The target is the peptidoglycan-binding LysM protein from Cellvibrionaceae.

Target sequence: MLEFSIKPRLCVLSAGEEVCRDTLEVRWSADRARSLCLYRADDDQPLRCWEQATKGSFNFELSARATTRFQLREQGAGEPLGQQDFRVVHEERKYRHPRRNPWSFF

Starting binder: HYRKLKSKNGNELEYEAKKLKGGPYYPVLLTYYEDGESRSFLFWFDKEEYEKYLSLETADEVVEFLEELAEEDPSFDPEEIEEIRRFILRRAQ

In silico complex, binder last:
């Protein structure tokens, strides 16, 4: 069993902003010792690796223009062991056309 | 702002809310973790909805609240909420 988290997972860009800058904290734990690396899904260079560890923690600075997927990959594995998104959205004043809601009339 | 809430079946939902200083909405990102994968869903609450969300203490209550919102407001996607409902009804690992 593998637990994998990143924090924060959400960035909201204000009008005129194009880049999220944040410090991400990655944590993972496993039920047995593993040798694995943290990657951006679109980048072959690992951000950090661990050898024969049951848990790990890593903080790094991220600059992102769009939602970025992070993966934990074990050596020789065909699929990642874990996957998390850092979600980037634009601040929007979405029009909502709510149907009538009794609470909103009181 | 971060919260973790459990369902009756012991499944955890994680919530990350961002403050928007000038906007009328509070984005709340709901995330759950399953088999090494995460799934996340973004909901935009107005102030009243956000305050209600903060008062809820279980994942079951939050999903019920989302279902109620989706009955009245198409900006809340019932397919996404049903996926979250299915997750919290599974047995915790």
């Amino acid at each position: 069993m593998l637990e994998f988290s990143i924090k924060p997972r959400l960035c909201v860009l204000s009008a005129g902003e194009e880049v999220c800058r944040d410090t991400l904290e990655v944590r993972w734990s496993a039920d047995r010792a593993r040798s694995l690396c943290l990657y951006r899904a679109d980048d072959d260079q690992p951000l950090r690796c661990w050898e024969q560890a049951t848990k790990g923690s890593f903080n790094f600075e991220l600059s992102a223009r769009a939602t970025t997927r992070f993966q934990l990959r074990e050596q020789g594995a065909g699929e990642p062991l874990g996957q998390q998104d850092f979600r980037v959205v634009h601040e929007e004043r979405k029009y909502r056309h709510p149907r009538r809601n009794p609470w909103s009339f009181f | 702002h971060y919260r973790k809430l459990k369902s009756k079946n012991g499944n955890e939902l994680e919530y990350e809310a961002k403050k928007l200083k000038g906007g009328p909405y509070y984005p709340v990102l709901l995330t759950y973790y399953e088999d090494g994968e995460s799934r996340s869903f973004l909901f935009w609450f107005d102030k009243e909805e956000y305050e209600k969300y903060l008062s809820l203490e279980t994942a079951d209550e939050v999903v019920e609240f989302l279902e109620e919102l989706a009955e009245e407001d198409p900006s809340f996607d019932p397919e996404e909420i049903e996926e979250i409902r299915r997750f919290i009804l599974r047995r915790a690992q």

All structures here are predicted, and every verdict on binding is computed from them rather than measured.

## Step 1: Positions 29 and 38

Binder L29, in strand 3, rests against target R9, L10 and R87, while S38, in strand 4, hydrogen-bonds to the backbone of target Q83. Does binding get better or worse with L29->Y + S38->E?

Far worse, the prediction says, so the starting design remains the reference. The variant has no reliable placement on the target. Tyrosine may crowd the leucine's site, or glutamate may disturb the strand pairing.

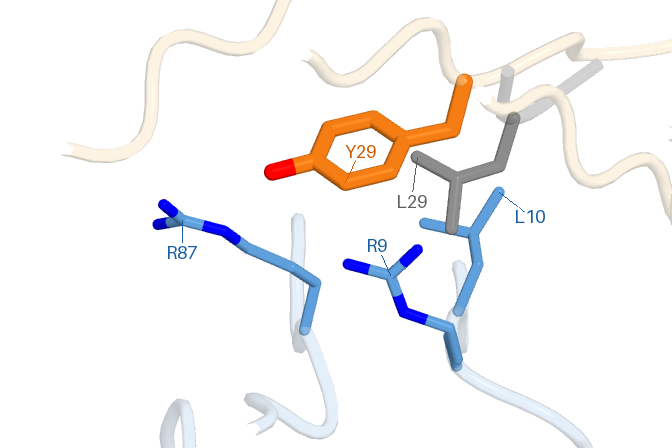
L29->Y beside target R9, L10 and R87, with the old side chain gray, the new one orange and the target blue. In every panel, a dashed line is a polar contact in that particular model; the text goes by what most predictions agree on, which may be fewer bonds.

## Step 2: Positions 14 and 42

Binder E14, in strand 2, forms a salt bridge with target R9, and L42, in strand 4, touches target L10 and V89. With E14->R + L42->I, does the binder hold on any differently?

Yes, its predicted hold weakens. R14 only grazes target E3 and R9, and I42 trades L10 for R87. Although binder P24 gains target Y95, the lost bridge or altered packing may cost more.

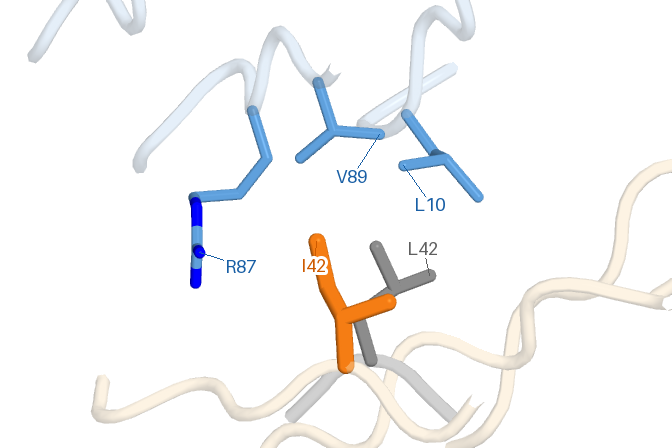
L42->I with target L10, R87 and V89.

## Step 3: Positions 72 and 73

Binder E72, in helix 2, brushes target R99 and R100, and the loop residue D73 pairs with target R96. How does E72->P + D73->E rate?

Very harmful, most likely, with no dependable complex predicted. Proline may distort the helix, and the longer acid may misplace its charge.

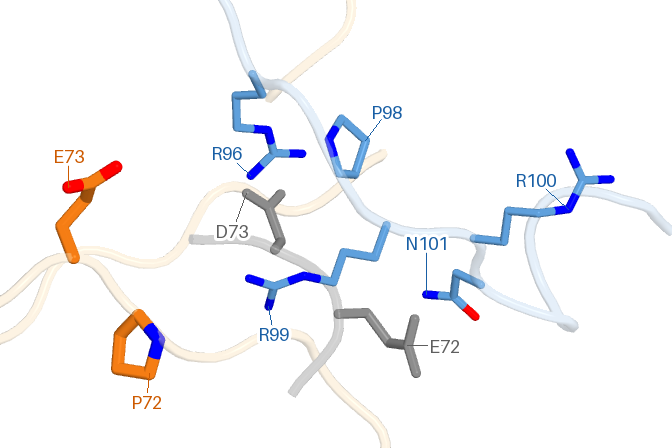
E72->P + D73->E laid onto the earlier design's pose, near target R96 and P98 to N101.

## Step 4: Positions 29 and 46

Binder L29 meets target R9, L10 and R87, and the loop residue D46 forms a salt bridge with target R96. Is binding better or worse after L29->P + D46->E?

Much worse, by prediction, and the binder's position becomes uncertain. Proline is the likelier cause, since it lacks the backbone NH that a strand uses for pairing.

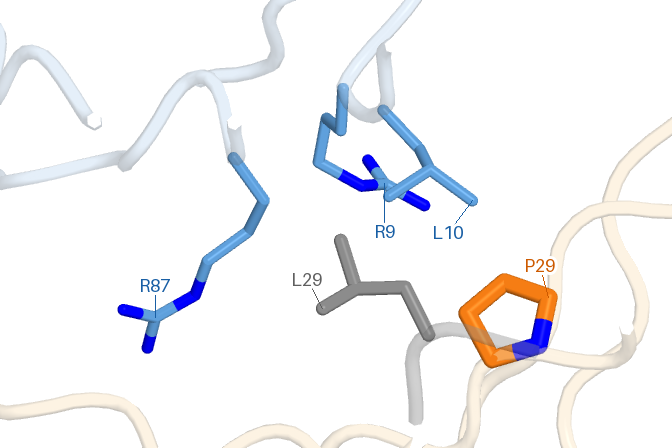
L29->P with target R9, L10 and R87.

## Step 5: Positions 16 and 41

Binder E16, in strand 2, lies along target P8, R9 and L10 and hydrogen-bonds to the backbone of the last two. Binder F41, in strand 4, skims target R87. Does E16->D + F41->A change the hold?

Yes, it is expected to loosen. D16 forms a salt bridge with R9 but loses the backbone bonds, probably for lack of reach, and binder K18 stops resting on L10. A41 still skims R87, though losing the ring could affect the binder's fold.

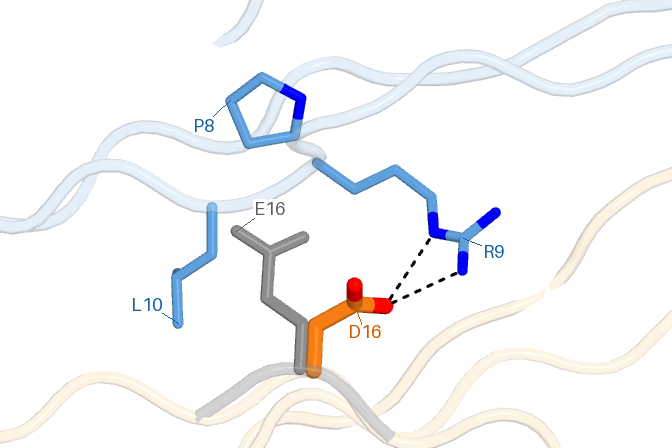
E16->D with target P8, R9 and L10.

## Step 6: Positions 20 and 23

In a binder loop, L20 contacts target V12 and E91, and G23 lies just within reach of E91. What is the verdict on L20->Y + G23->N?

Harmful, according to the prediction. Y20 hydrogen-bonds to the V12 backbone, N23 to E91, and binder Y33 to target Q84. However, binder K18 no longer rests on L10 or V12, so the new bonds may come at the expense of fit.

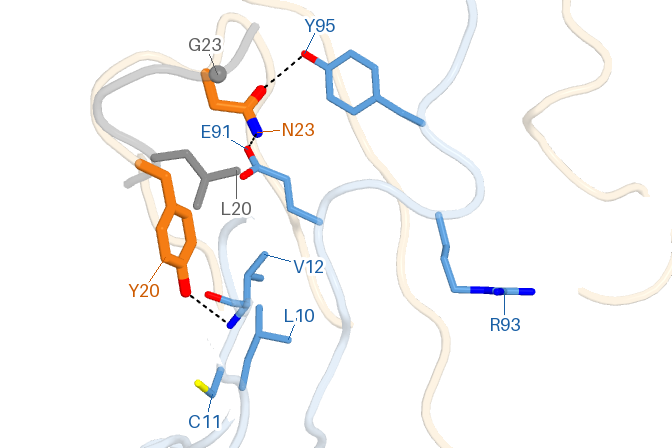
L20->Y + G23->N near target L10, V12, E91 and Y95.

## Step 7: Positions 16 and 76

Binder E16 bonds to the target backbone at R9 and L10, and the loop residue F76 leans on target R96. Which way does binding move with E16->D + F76->R?

Sharply down, in the prediction. D16 has only a salt bridge to R9, and R76 finds no lasting contact. The binder shifts, breaking its T31 bond to R9 and its D46 bridge to R96. Placing an arginine near R96 plausibly adds repulsion to the shorter acid's drawbacks.

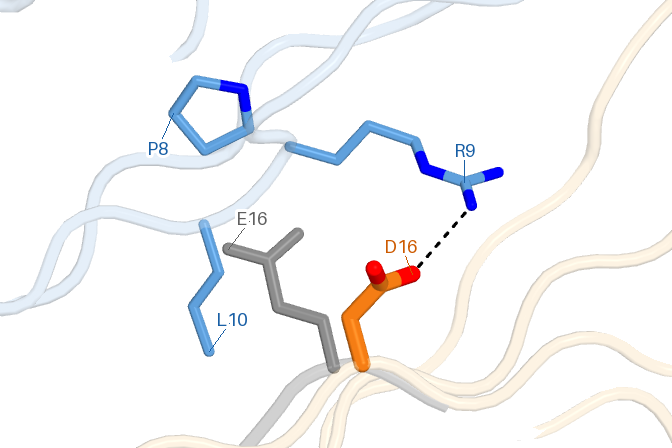
E16->D beside target P8, R9 and L10.

## Step 8: Positions 18 and 49

Binder K18, in strand 2, touches target L10 and V12 and hydrogen-bonds to the L10 backbone. Binder E49, in helix 1, pairs with target R96. Does K18->E + E49->D alter the grip?

Yes, the predicted grip is far weaker, with no trustworthy arrangement. Glutamate cannot donate lysine's hydrogen bond, and aspartate may fall short of R96. Either could be responsible.

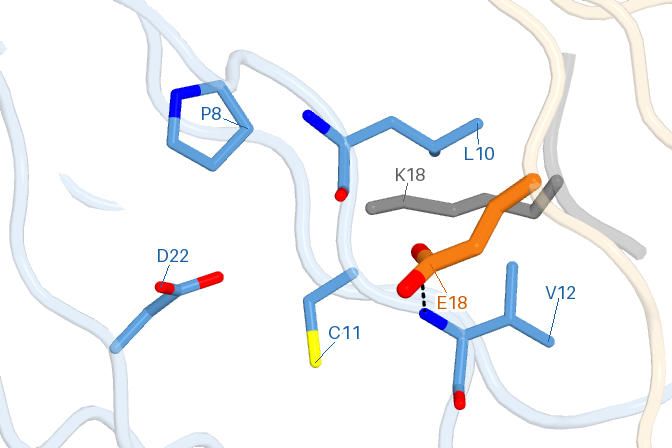
K18->E near target P8, L10, V12 and D22.

## Step 9: Positions 46 and 72

Binder D46 pairs with target R96, while E72 brushes target R99 and R100. How does D46->A + E72->Y rate?

Neutral, most likely, and the reference stays. A46 hardly reaches R96, but Y72 makes a backbone hydrogen bond with R99. Binder Y25 and S40 gain bonds to target K94 and R87, while K18 loses V12 and T31 loses its bond to R9. Gains and losses seem to cancel.

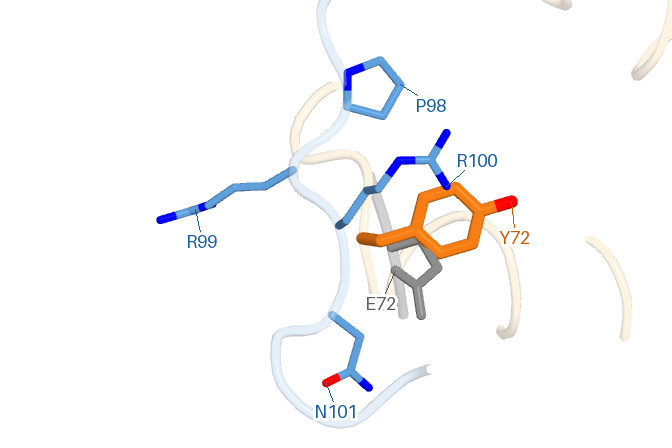
E72->Y with target P98, R99, R100 and N101.

## Step 10: Positions 29 and 42

Binder L29 and L42 both touch target L10, with L29 also meeting R9 and R87, and L42 meeting V89. With L29->Y + L42->F, does binding strengthen or weaken?

It is predicted to weaken greatly, and no convincing complex emerges. Aromatic rings on these neighboring strands may overfill a space that suits leucine.

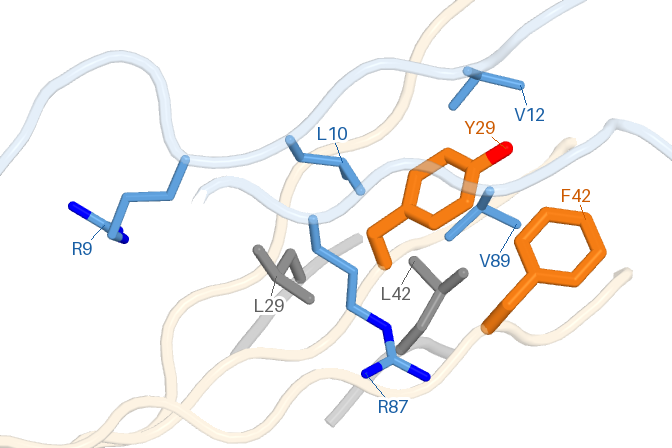
L29->Y + L42->F among target R9, L10, V12, R87 and V89.

## Step 11: Positions 18 and 72

Binder K18 engages target L10 and V12, and E72 lies at the fringe of target R99 and R100. Does the binder hold differently with K18->F + E72->Q?

Yes, it is predicted to lose much of its hold, leaving its placement unresolved. Position 72 accepts tyrosine in step 9, so suspicion falls on F18, whose bulky ring cannot make lysine's hydrogen bond.

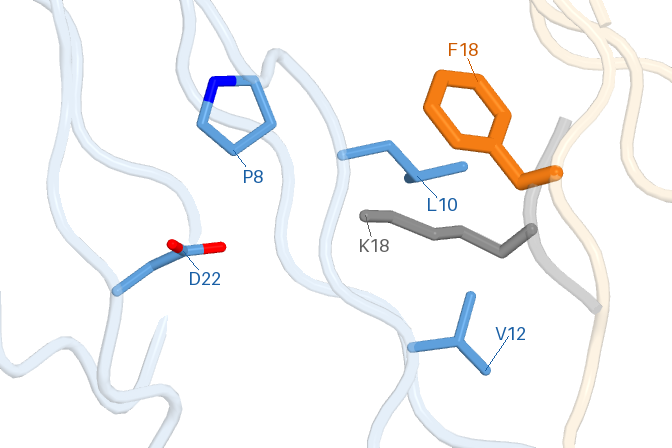
K18->F near target P8, L10, V12 and D22.

## Step 12: Positions 2 and 44

Binder Y2, in strand 1, lies against target K7, and W44, in strand 4, covers target V89 and E91. How should Y2->E + W44->I be judged?

As very harmful in the prediction, which settles on no clear binding mode. Both mutations remove broad aromatic surfaces, and their effects cannot be separated.

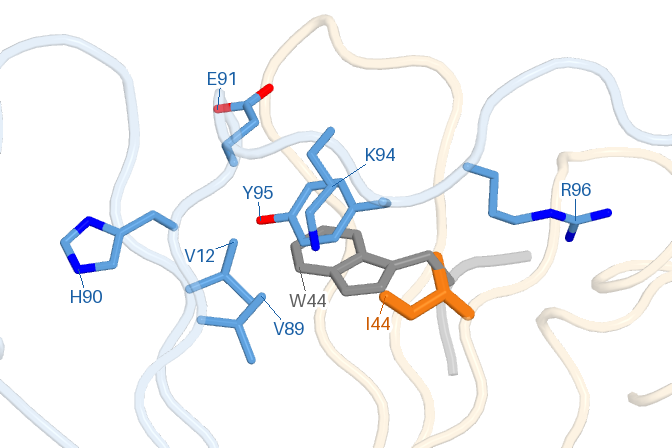
W44->I near target V12, V89, E91 and R96.

## Step 13: Positions 42 and 93

Binder L42 contacts target L10 and V89, and the terminal Q93 grazes target M1. Does L42->V + Q93->V improve or worsen binding?

Most likely neither, so the reference stands. V42 meets L10, R87 and V89 only lightly, and V93 has no persistent partner. Binder S40 gains a backbone bond to R87 as T31 loses its bond to R9. A smaller aliphatic residue seems tolerable at 42.

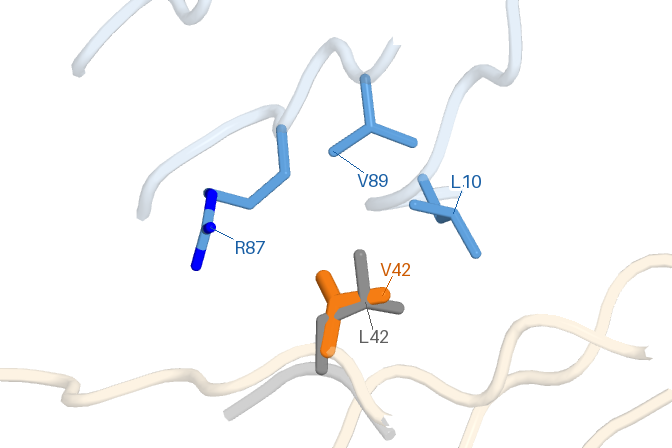
L42->V with target L10, R87 and V89.

## Step 14: Positions 2 and 29

Binder Y2 touches target K7, and L29 sits against target R9, L10 and R87. Is the hold any different with Y2->Q + L29->Y?

Yes, it is expected to be far poorer, with no credible docking. Y29 has now given this result with three different partners, which suggests crowding there, although losing Y2 may contribute.

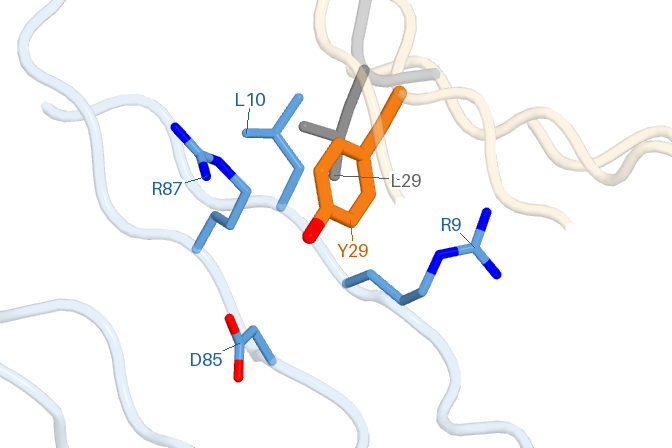
L29->Y near target R9, L10, D85 and R87.

## Step 15: Positions 31 and 37

Binder T31, in strand 3, hydrogen-bonds to target R9, and E37, in strand 4, has only glancing contact with target Q83. How does T31->S + E37->L rate?

Beneficial, most likely, and this variant becomes the reference. S31 retains just a light contact with R9, while L37 settles against Q83. Leucine may reinforce the strand pairing there with nonpolar contact.

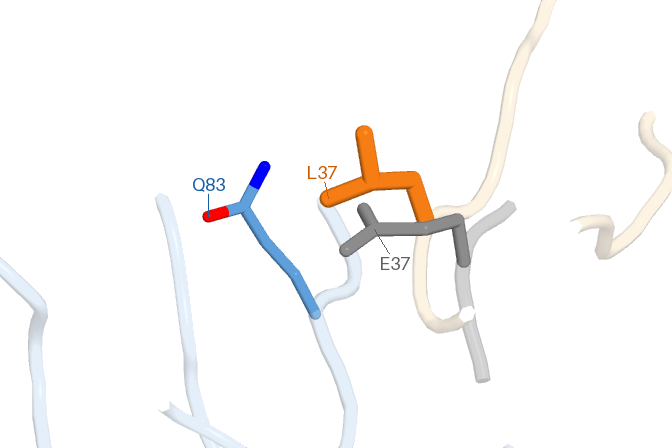
E37->L beside target Q83.

## Step 16: Positions 37 and 40

In the new reference, binder L37 rests on target Q83, and S40, also in strand 4, bonds to target R87 through backbone and side chain. Is L37->E + S40->D better or worse for binding?

Worse, by prediction. E37 still touches Q83. D40 forms salt bridges with target R9 and R87 but sits near the negative D85. Binder S38 gains a bond to R9, while E14 loses its bridge. Repulsion, the lost serine bonds or the missing leucine may outweigh the gains.

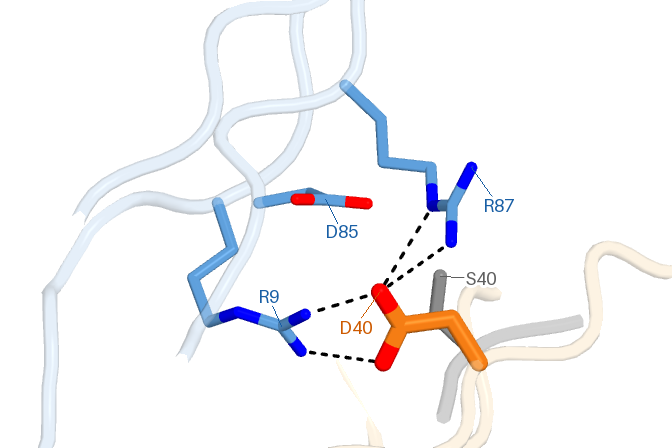
S40->D with target R9, D85 and R87.

## Step 17: Positions 14 and 46

Binder E14 and D46 form salt bridges with target R9 and R96, respectively. Does E14->K + D46->Q change how the binder holds on?

Yes, it is predicted to hold better, and both mutations join the reference. Q46 lies against R96 and hydrogen-bonds to its backbone, and binder S38 gains a bond to target Q84. K14 touches R9 despite their like charges. These contacts may outweigh the lost bridges, but they do not show that lysine itself helps.

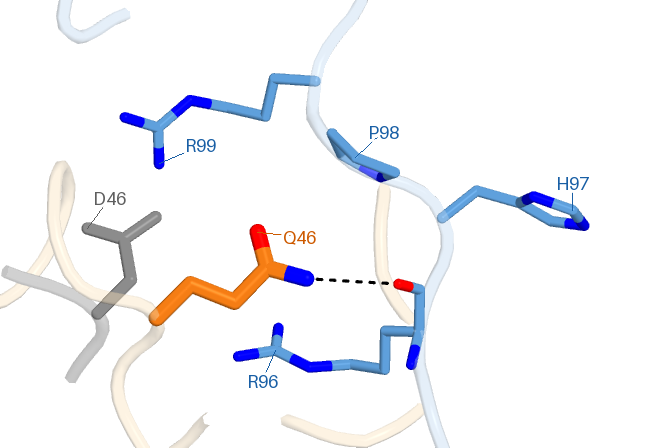
D46->Q with target R96, H97, P98 and R99.

## Step 18: Positions 21 and 27

The binder's loop residue K21 has no regular partner, and P27, in strand 3, touches target V12. What is the verdict on K21->E + P27->V?

Very harmful, in the prediction. E21 grazes target S14 and E91, and V27 moves to L10. The binder shifts, with L42 gaining target R87 and Y25 losing target E92 and K94. Proline may be needed to position the preceding loop, though the charge reversal could also matter.

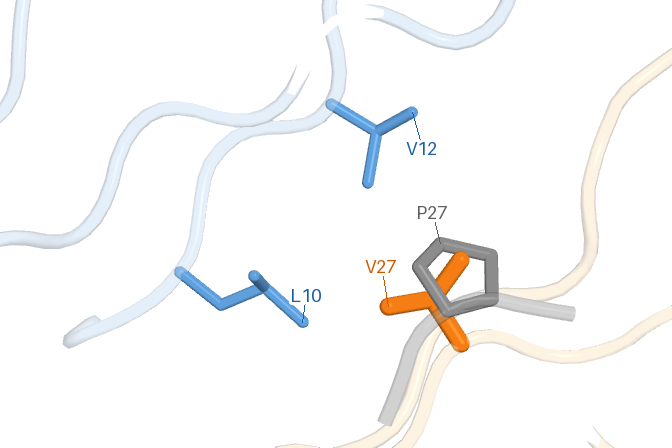
P27->V with target L10 and V12.

## Step 19: Positions 18 and 35

In this reference, binder K18 only skims target V12, and the loop residue D35 makes no sustained contact. Does binding get better or worse with K18->R + D35->N?

Worse, most likely. R18 hydrogen-bonds to the target L10 backbone, and N35 remains unengaged. Binder Y25 loses target E92 and its bond to the R96 backbone, and W44 loses target E91. The larger side chain may nudge these aromatics out of place.

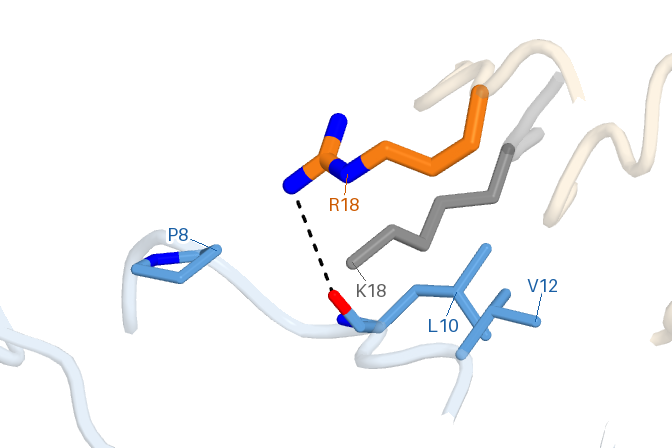
K18->R with target P8, L10 and V12.

## What the predictions favor

The best design comes from step 17. It carries T31->S + E37->L + E14->K + D46->Q and is predicted to bind far better than the start, with a confidently modelled interface.

Final binder: HYRKLKSKNGNELKYEAKKLKGGPYYPVLLSYYEDGLSRSFLFWFQKEEYEKYLSLETADEVVEFLEELAEEDPSFDPEEIEEIRRFILRRAQ

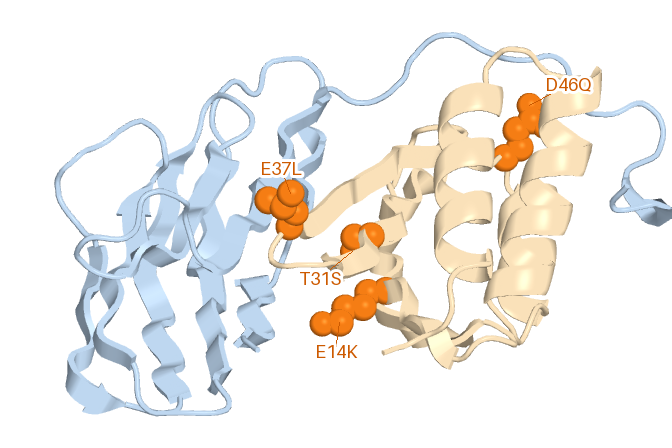
The final complex, with the target pale blue, the binder pale orange and the changed side chains as orange spheres.

Every step changes two residues, so individual preferences remain inferences. Around target P8 to V12 and V89, the predictions favor a long acid at binder 16, lysine at 18, proline at 27 and moderate aliphatic residues at 20, 29 and 42. Aromatic replacements at 18, 20, 29 and 42 appear only in poorer variants.

Along target Q83 to R87, they favor strand pairing through binder G36, S38 and S40, with leucine at 37 and the small S31 nearby, which bonds to R9 in the final model. Around target E91 to R99, they favor aromatic Y25, W44 and F76, acidic E49 and D73, and neutral, polar Q46. Binder Y2 also keeps its ring against target K7.

They disfavor introducing proline into a strand or helix, shortening E16, stripping interface aromatics and adding acids at 38 or 40. Against this target, close fit and backbone hydrogen bonds appear to count for more than extra salt bridges.